The starting design is an 80-residue helical minibinder that rests against its target, a metal dependent phosphohydrolase from Cellvibrionales.

Target sequence: MQHLAAKDIMKNGVLFAYEGWSIKYLGEFFRKHKITGAPVVASDHTLVGAVSVTDVFNFENADREHKLAKLKDYYQEAYALDFHAKDLENWSLSAEESCTVHQIMNPEVISVAPEVTVKEVCRTMVANGIHRVFVEKDGQVAGVISSSDILSLIAES

Starting design: MKNIKKFIKLLEELFKKFGGYLPEILRENFYKNIKMLEEGKNEKGSVYRLKMIAAHAYFRYFEETGSPDDFDLLMRIWRM

The binder's second and third helices meet the target around Tyr79 and Leu81. The third also runs past target residues 18 to 25, and the fourth lies along the target loop from Ala42 to His45. All structures and binding outcomes here are computed predictions, not laboratory measurements. Each candidate makes replacements in the baseline, the best binder so far.

Problem: Arg79, in the binder's fourth helix, rests against target Asp44. If Arg79Val were the only change, would predicted binding stay the same?

Solution: No, it would fall sharply, and no reliable pose emerges. Valine probably lacks the reach and positive charge that suit an aspartate.

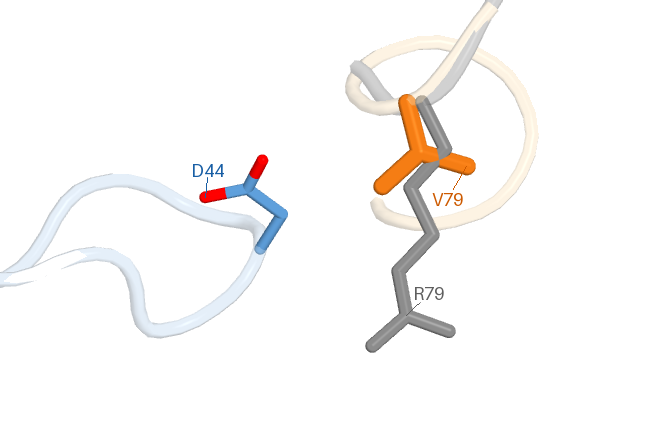
Arg79Val overlaid on the baseline pose near Asp44, with the old side chain gray, the new one orange and target residues blue. Each close-up shows one of several predicted models, with close polar atoms joined by dashes; the discussion ignores those that don't recur across predictions.

Problem: Third-helix Tyr48 touches target Ala78. Does Tyr48Leu make the modelled binder stickier?

Solution: No, far less sticky, and its placement becomes uncertain. Leucine may be a poor substitute for the broad, hydroxyl-bearing ring.

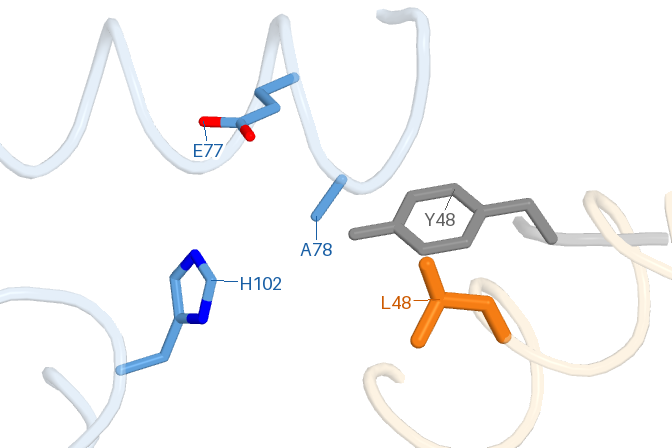
Tyr48Leu with target Glu77, Ala78 and His102.

Problem: Neighboring Arg49 lies against target Tyr79 and Ala80. How does Arg49Met affect the computed favorability of binding?

Solution: It drops steeply, leaving no dependable pose. Methionine is also long and flexible, so arginine's charged tip may be what is missed.

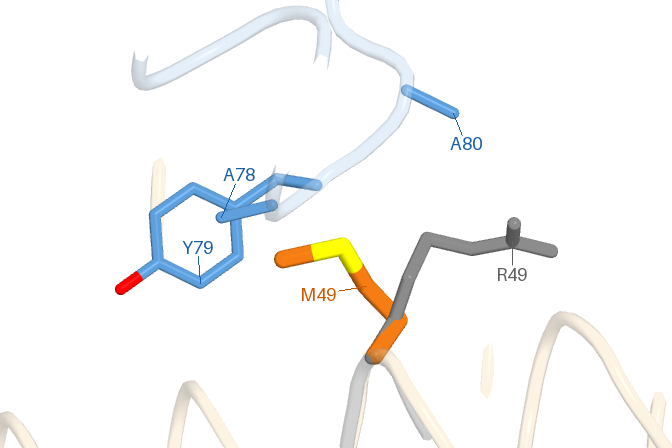
Arg49Met overlaid on the baseline pose beside target Ala78, Tyr79 and Ala80.

Problem: Fourth-helix Leu74 contacts target Ser43. Does Leu74Phe raise, lower or preserve predicted binding?

Solution: It lowers it greatly, and the docking is unresolved. Leucine's particular shape may fit here where a rigid ring cannot.

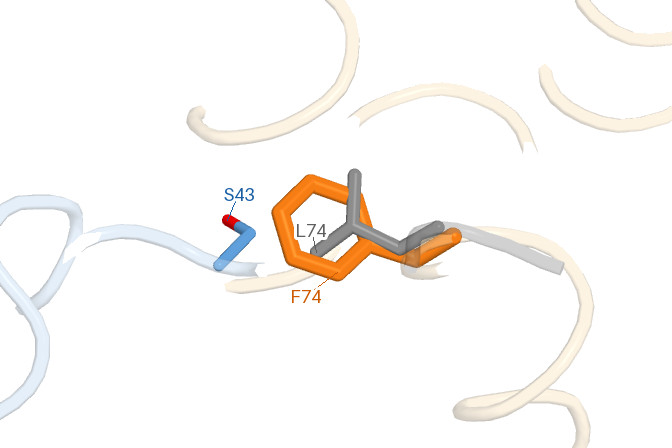
Leu74Phe overlaid on the baseline pose near target Ser43.

Problem: Second-helix Asn29 touches target Leu81. With Asn29Val alone, would modelled binding stay the same?

Solution: No, it would increase, and this candidate becomes the baseline. Val29 meets target Tyr79, and a nonpolar side chain plausibly suits this hydrophobic patch better than an amide. Nearby contacts shift too: binder Leu26 trades target Tyr79 for Trp91, and binder Arg49 takes over target Ala78 from Tyr48.

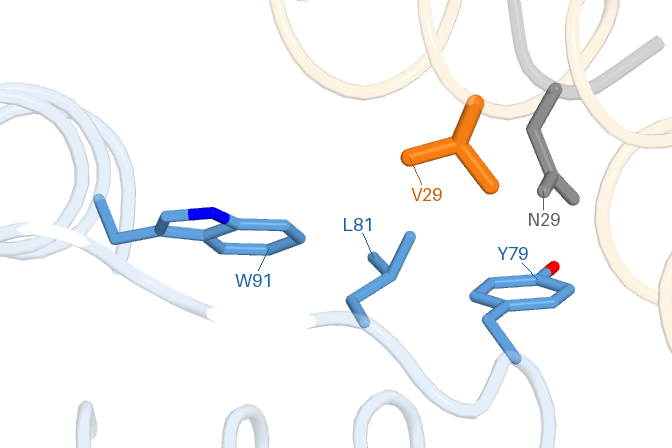
Asn29Val with target Tyr79, Leu81 and Trp91.

Problem: Pro23, in a binder loop, grazes target Ser94 and Ser98, while Leu74 contacts target Ser43. Do Pro23Glu and Leu74Ile together make the predicted binder stickier?

Solution: No, much less sticky, with no trustworthy pose. Losing proline may loosen the loop, and isoleucine is less comfortable in a helix, but their effects cannot be separated.

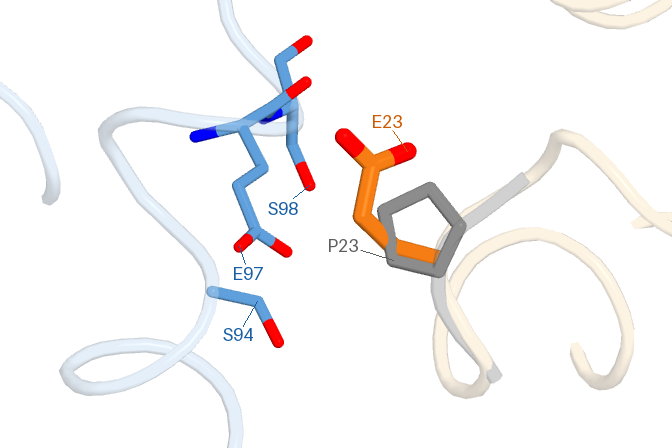
Pro23Glu overlaid on the baseline pose near target Ser94, Glu97 and Ser98.

Problem: Third-helix His56 now leans on target Ser98 and Thr100. What does His56Ala do to the computed favorability of binding?

Solution: It goes far down, and the binder finds no clear position. Alanine is presumably too short to reach these polar residues.

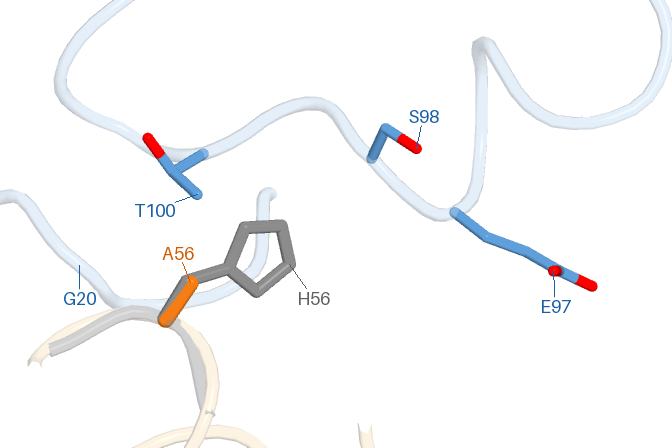
His56Ala overlaid on the baseline pose near target Glu97, Ser98 and Thr100.

Problem: Second-helix Leu26 nestles against target Tyr75, Trp91 and Ser98. Does Leu26Gln raise, lower or preserve predicted binding?

Solution: It lowers it severely, leaving the pose in doubt. An amide probably cannot reproduce leucine's compact, nonpolar fit against aromatic rings.

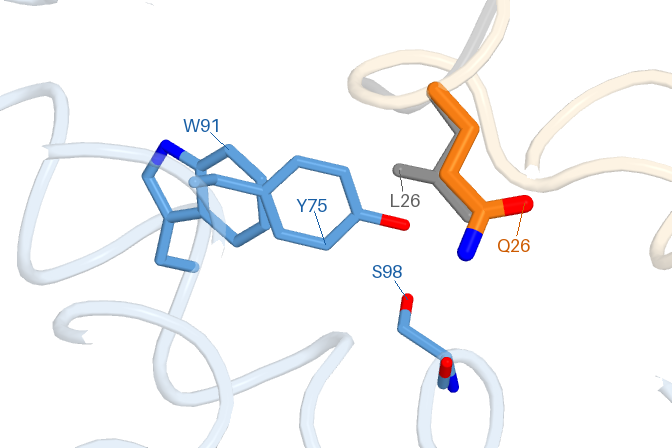
Leu26Gln overlaid on the baseline pose beside target Tyr75, Trp91 and Ser98.

Problem: In the third helix, Ile53 brushes target Tyr79 and Phe62 lies against target Tyr25. With Ile53Val and Phe62Lys, would modelled binding stay the same?

Solution: No, it would decrease greatly, with no convincing placement. Trading an aromatic contact for a charge looks more disruptive than trimming one carbon, though neither is tested alone.

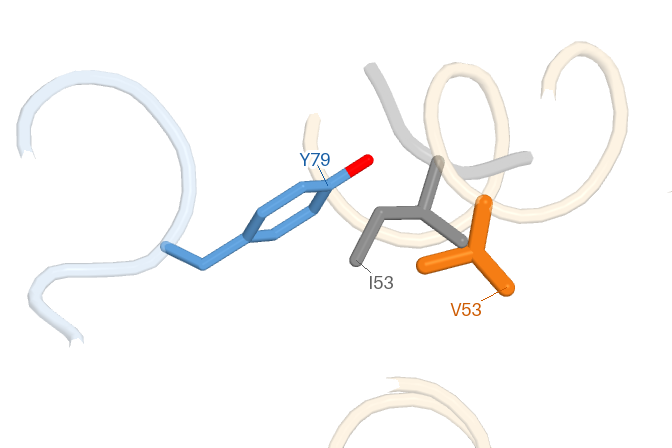
Ile53Val with target Tyr79.

Problem: Fourth-helix Met75 only skims target Ser43, Asp44 and His45. Does Met75Tyr make the predicted binder stickier?

Solution: Yes, stickier, so this is the new baseline. Tyr75 settles against target Asp44, with which binder Arg79 now forms a salt bridge. The ring may offer the loop a firmer surface than flexible methionine.

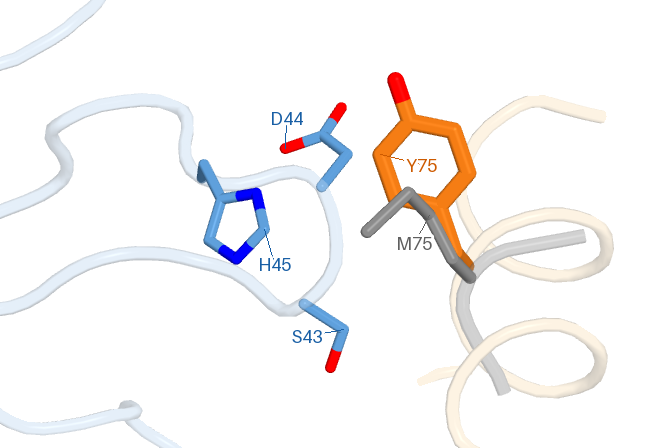
Met75Tyr with target Ser43, Asp44 and His45.

Problem: Binder Tyr48 now makes only glancing contact with target Tyr74. How does Tyr48Phe affect the computed favorability of binding?

Solution: It falls steeply, and no reliable pose remains. So light a contact does not explain this. Both phenylalanine and leucine lack the hydroxyl, suggesting that this group matters.

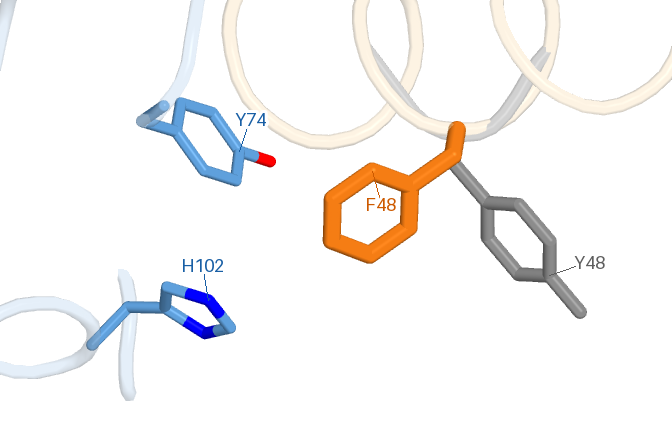
Tyr48Phe overlaid on the baseline pose near target Tyr74 and His102.

Problem: Third-helix Phe59 sits against target Tyr18, Gly20 and Trp21. Does Phe59Ser raise, lower or preserve predicted binding?

Solution: It lowers it drastically, and the docking becomes uncertain. Small, polar serine likely leaves this aromatic patch uncovered.

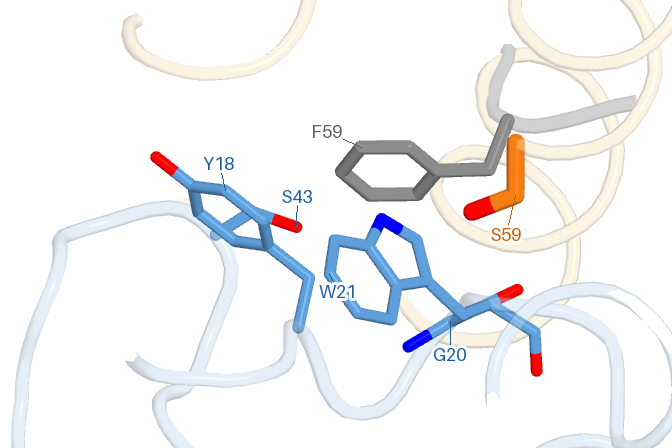
Phe59Ser overlaid on the baseline pose beside target Tyr18, Gly20 and Trp21.

Problem: Third-helix Ser46 has no lasting target contact, while Arg79 forms its salt bridge with target Asp44. With Ser46Thr and Arg79Glu, would modelled binding stay the same?

Solution: No, it would fall a long way. Neither new residue holds a contact, and binder His56 loses target Ser98, though binder Tyr75 gains target His45. Repulsion between glutamate and target Asp44 is plausible, but Ser46Thr may contribute.

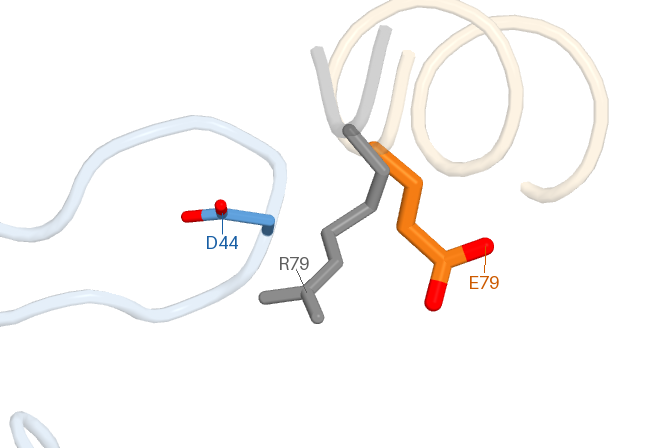
Arg79Glu with target Asp44.

Problem: In the third helix, Met52 touches target Glu19, Tyr74 and His102. Binder His56 meets target Ser98 and Thr100 and hydrogen-bonds to the backbone of target Glu97. Do Met52Arg and His56Arg make the predicted binder stickier?

Solution: Yes, stickier, and both enter the baseline. Arg52 moves onto target Ala78, which binder Arg49 releases, and Arg56 keeps only the backbone bond. Positive charge may suit the acidic surroundings, but the contacts do not clearly explain the gain, and neither replacement can claim it alone.

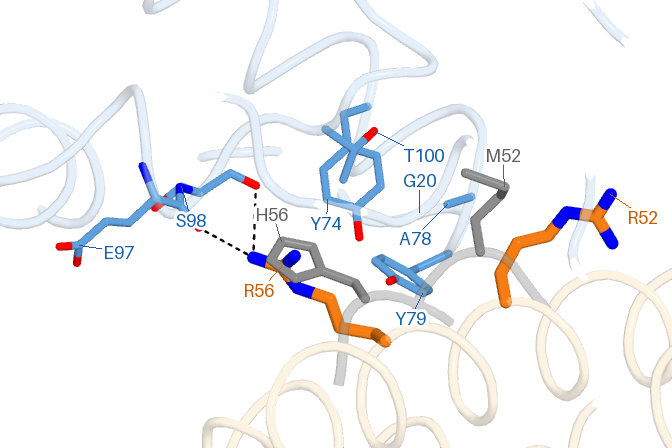
His56Arg and Met52Arg with target residues including Tyr74, Ala78, Glu97 and Thr100.

Problem: Second-helix Ile25 touches target Leu81, while Asp69, in a binder loop, has no persistent partner. How do Ile25Glu and Asp69Lys affect the computed favorability of binding?

Solution: It goes far down, without a dependable pose. A carboxylate likely sits poorly against leucine, although Asp69Lys could also be responsible.

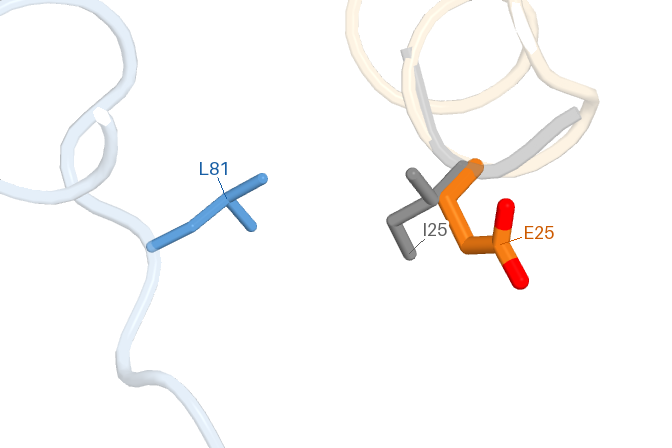
Ile25Glu overlaid on the baseline pose near target Leu81.

Problem: Binder Ile25 contacts target Leu81, and binder Arg79 contacts target Asp44. Does pairing Ile25Glu with Arg79Lys raise, lower or preserve predicted binding?

Solution: It lowers it greatly. Lys79 still reaches target Asp44, but Glu25 holds no contact. Suspicion falls on Ile25Glu, shared with the previous candidate, though it is never isolated.

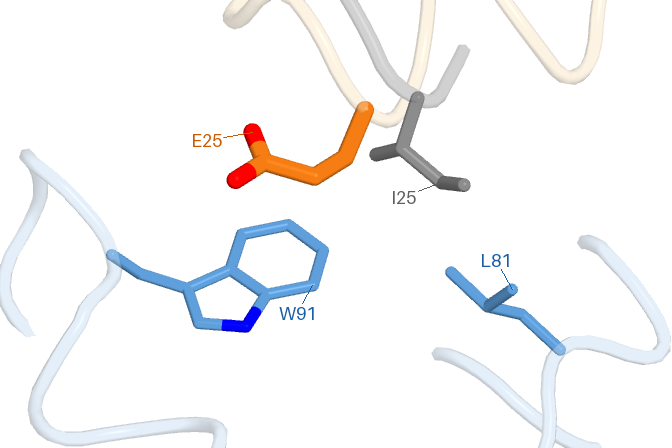
Ile25Glu with target Leu81 and Trp91.

Problem: Binder Leu26 now rests on target Tyr75 and Tyr79. If Leu26Met were the only change, would modelled binding stay the same?

Solution: No, it would drop sharply. Met26 keeps target Tyr75 but loses Tyr79, while binder Arg56 picks up target Thr100. Since unbranched glutamine also fares badly, leucine's shape seems to matter as well as its hydrophobicity.

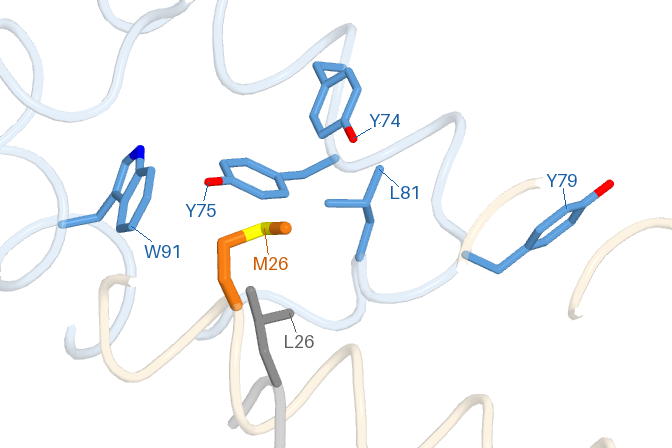
Leu26Met with target residues including Tyr75, Tyr79 and Trp91.

The best design carries Asn29Val, Met52Arg, His56Arg and Met75Tyr. It is predicted to bind far better than the start, with a confidently modelled interface.

Final design: MKNIKKFIKLLEELFKKFGGYLPEILREVFYKNIKMLEEGKNEKGSVYRLKRIAARAYFRYFEETGSPDDFDLLYRIWRM

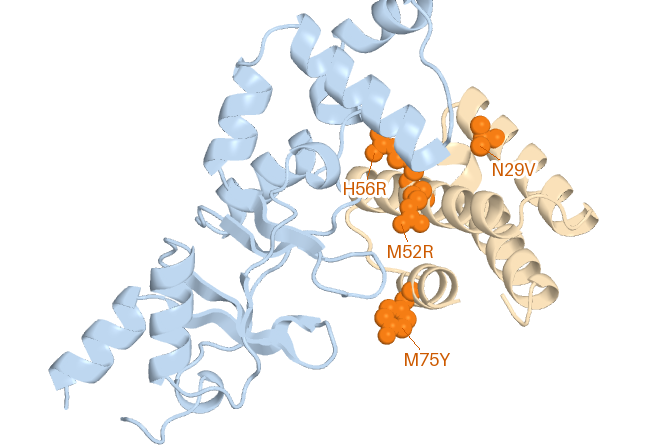
The final complex, with the target pale blue, the binder pale orange and the changed side chains as orange spheres.

Against the target's Tyr75, Tyr79 and Leu81, the predictions favor branched nonpolar residues: binder Ile25, Leu26 and Val29, supported by Ile53. Binder Arg49 lies on target Tyr79 and Ala80, and Arg52 and Arg56, favored as a pair, reach target Ala78 and the Glu97 backbone.

The target's Tyr18, Trp21 and Tyr25 appear to want aromatic partners, supplied by binder Phe59, Phe62 and Phe71, while binder Glu63 hydrogen-bonds to target Ser22. Along the target's Ala42 to His45 loop, the favored design offers Leu74, the rings of Tyr75 and Trp78, and positively charged Arg79. Binder positions 63, 71 and 78 are never varied, so their preferences remain untested.

The predictions argue against polar or charged groups on the hydrophobic patches, small side chains at binder positions 56 and 59, and valine or glutamate facing target Asp44. They also counsel caution with seemingly mild swaps, such as methionine for binder Leu26 or phenylalanine for binder Tyr48.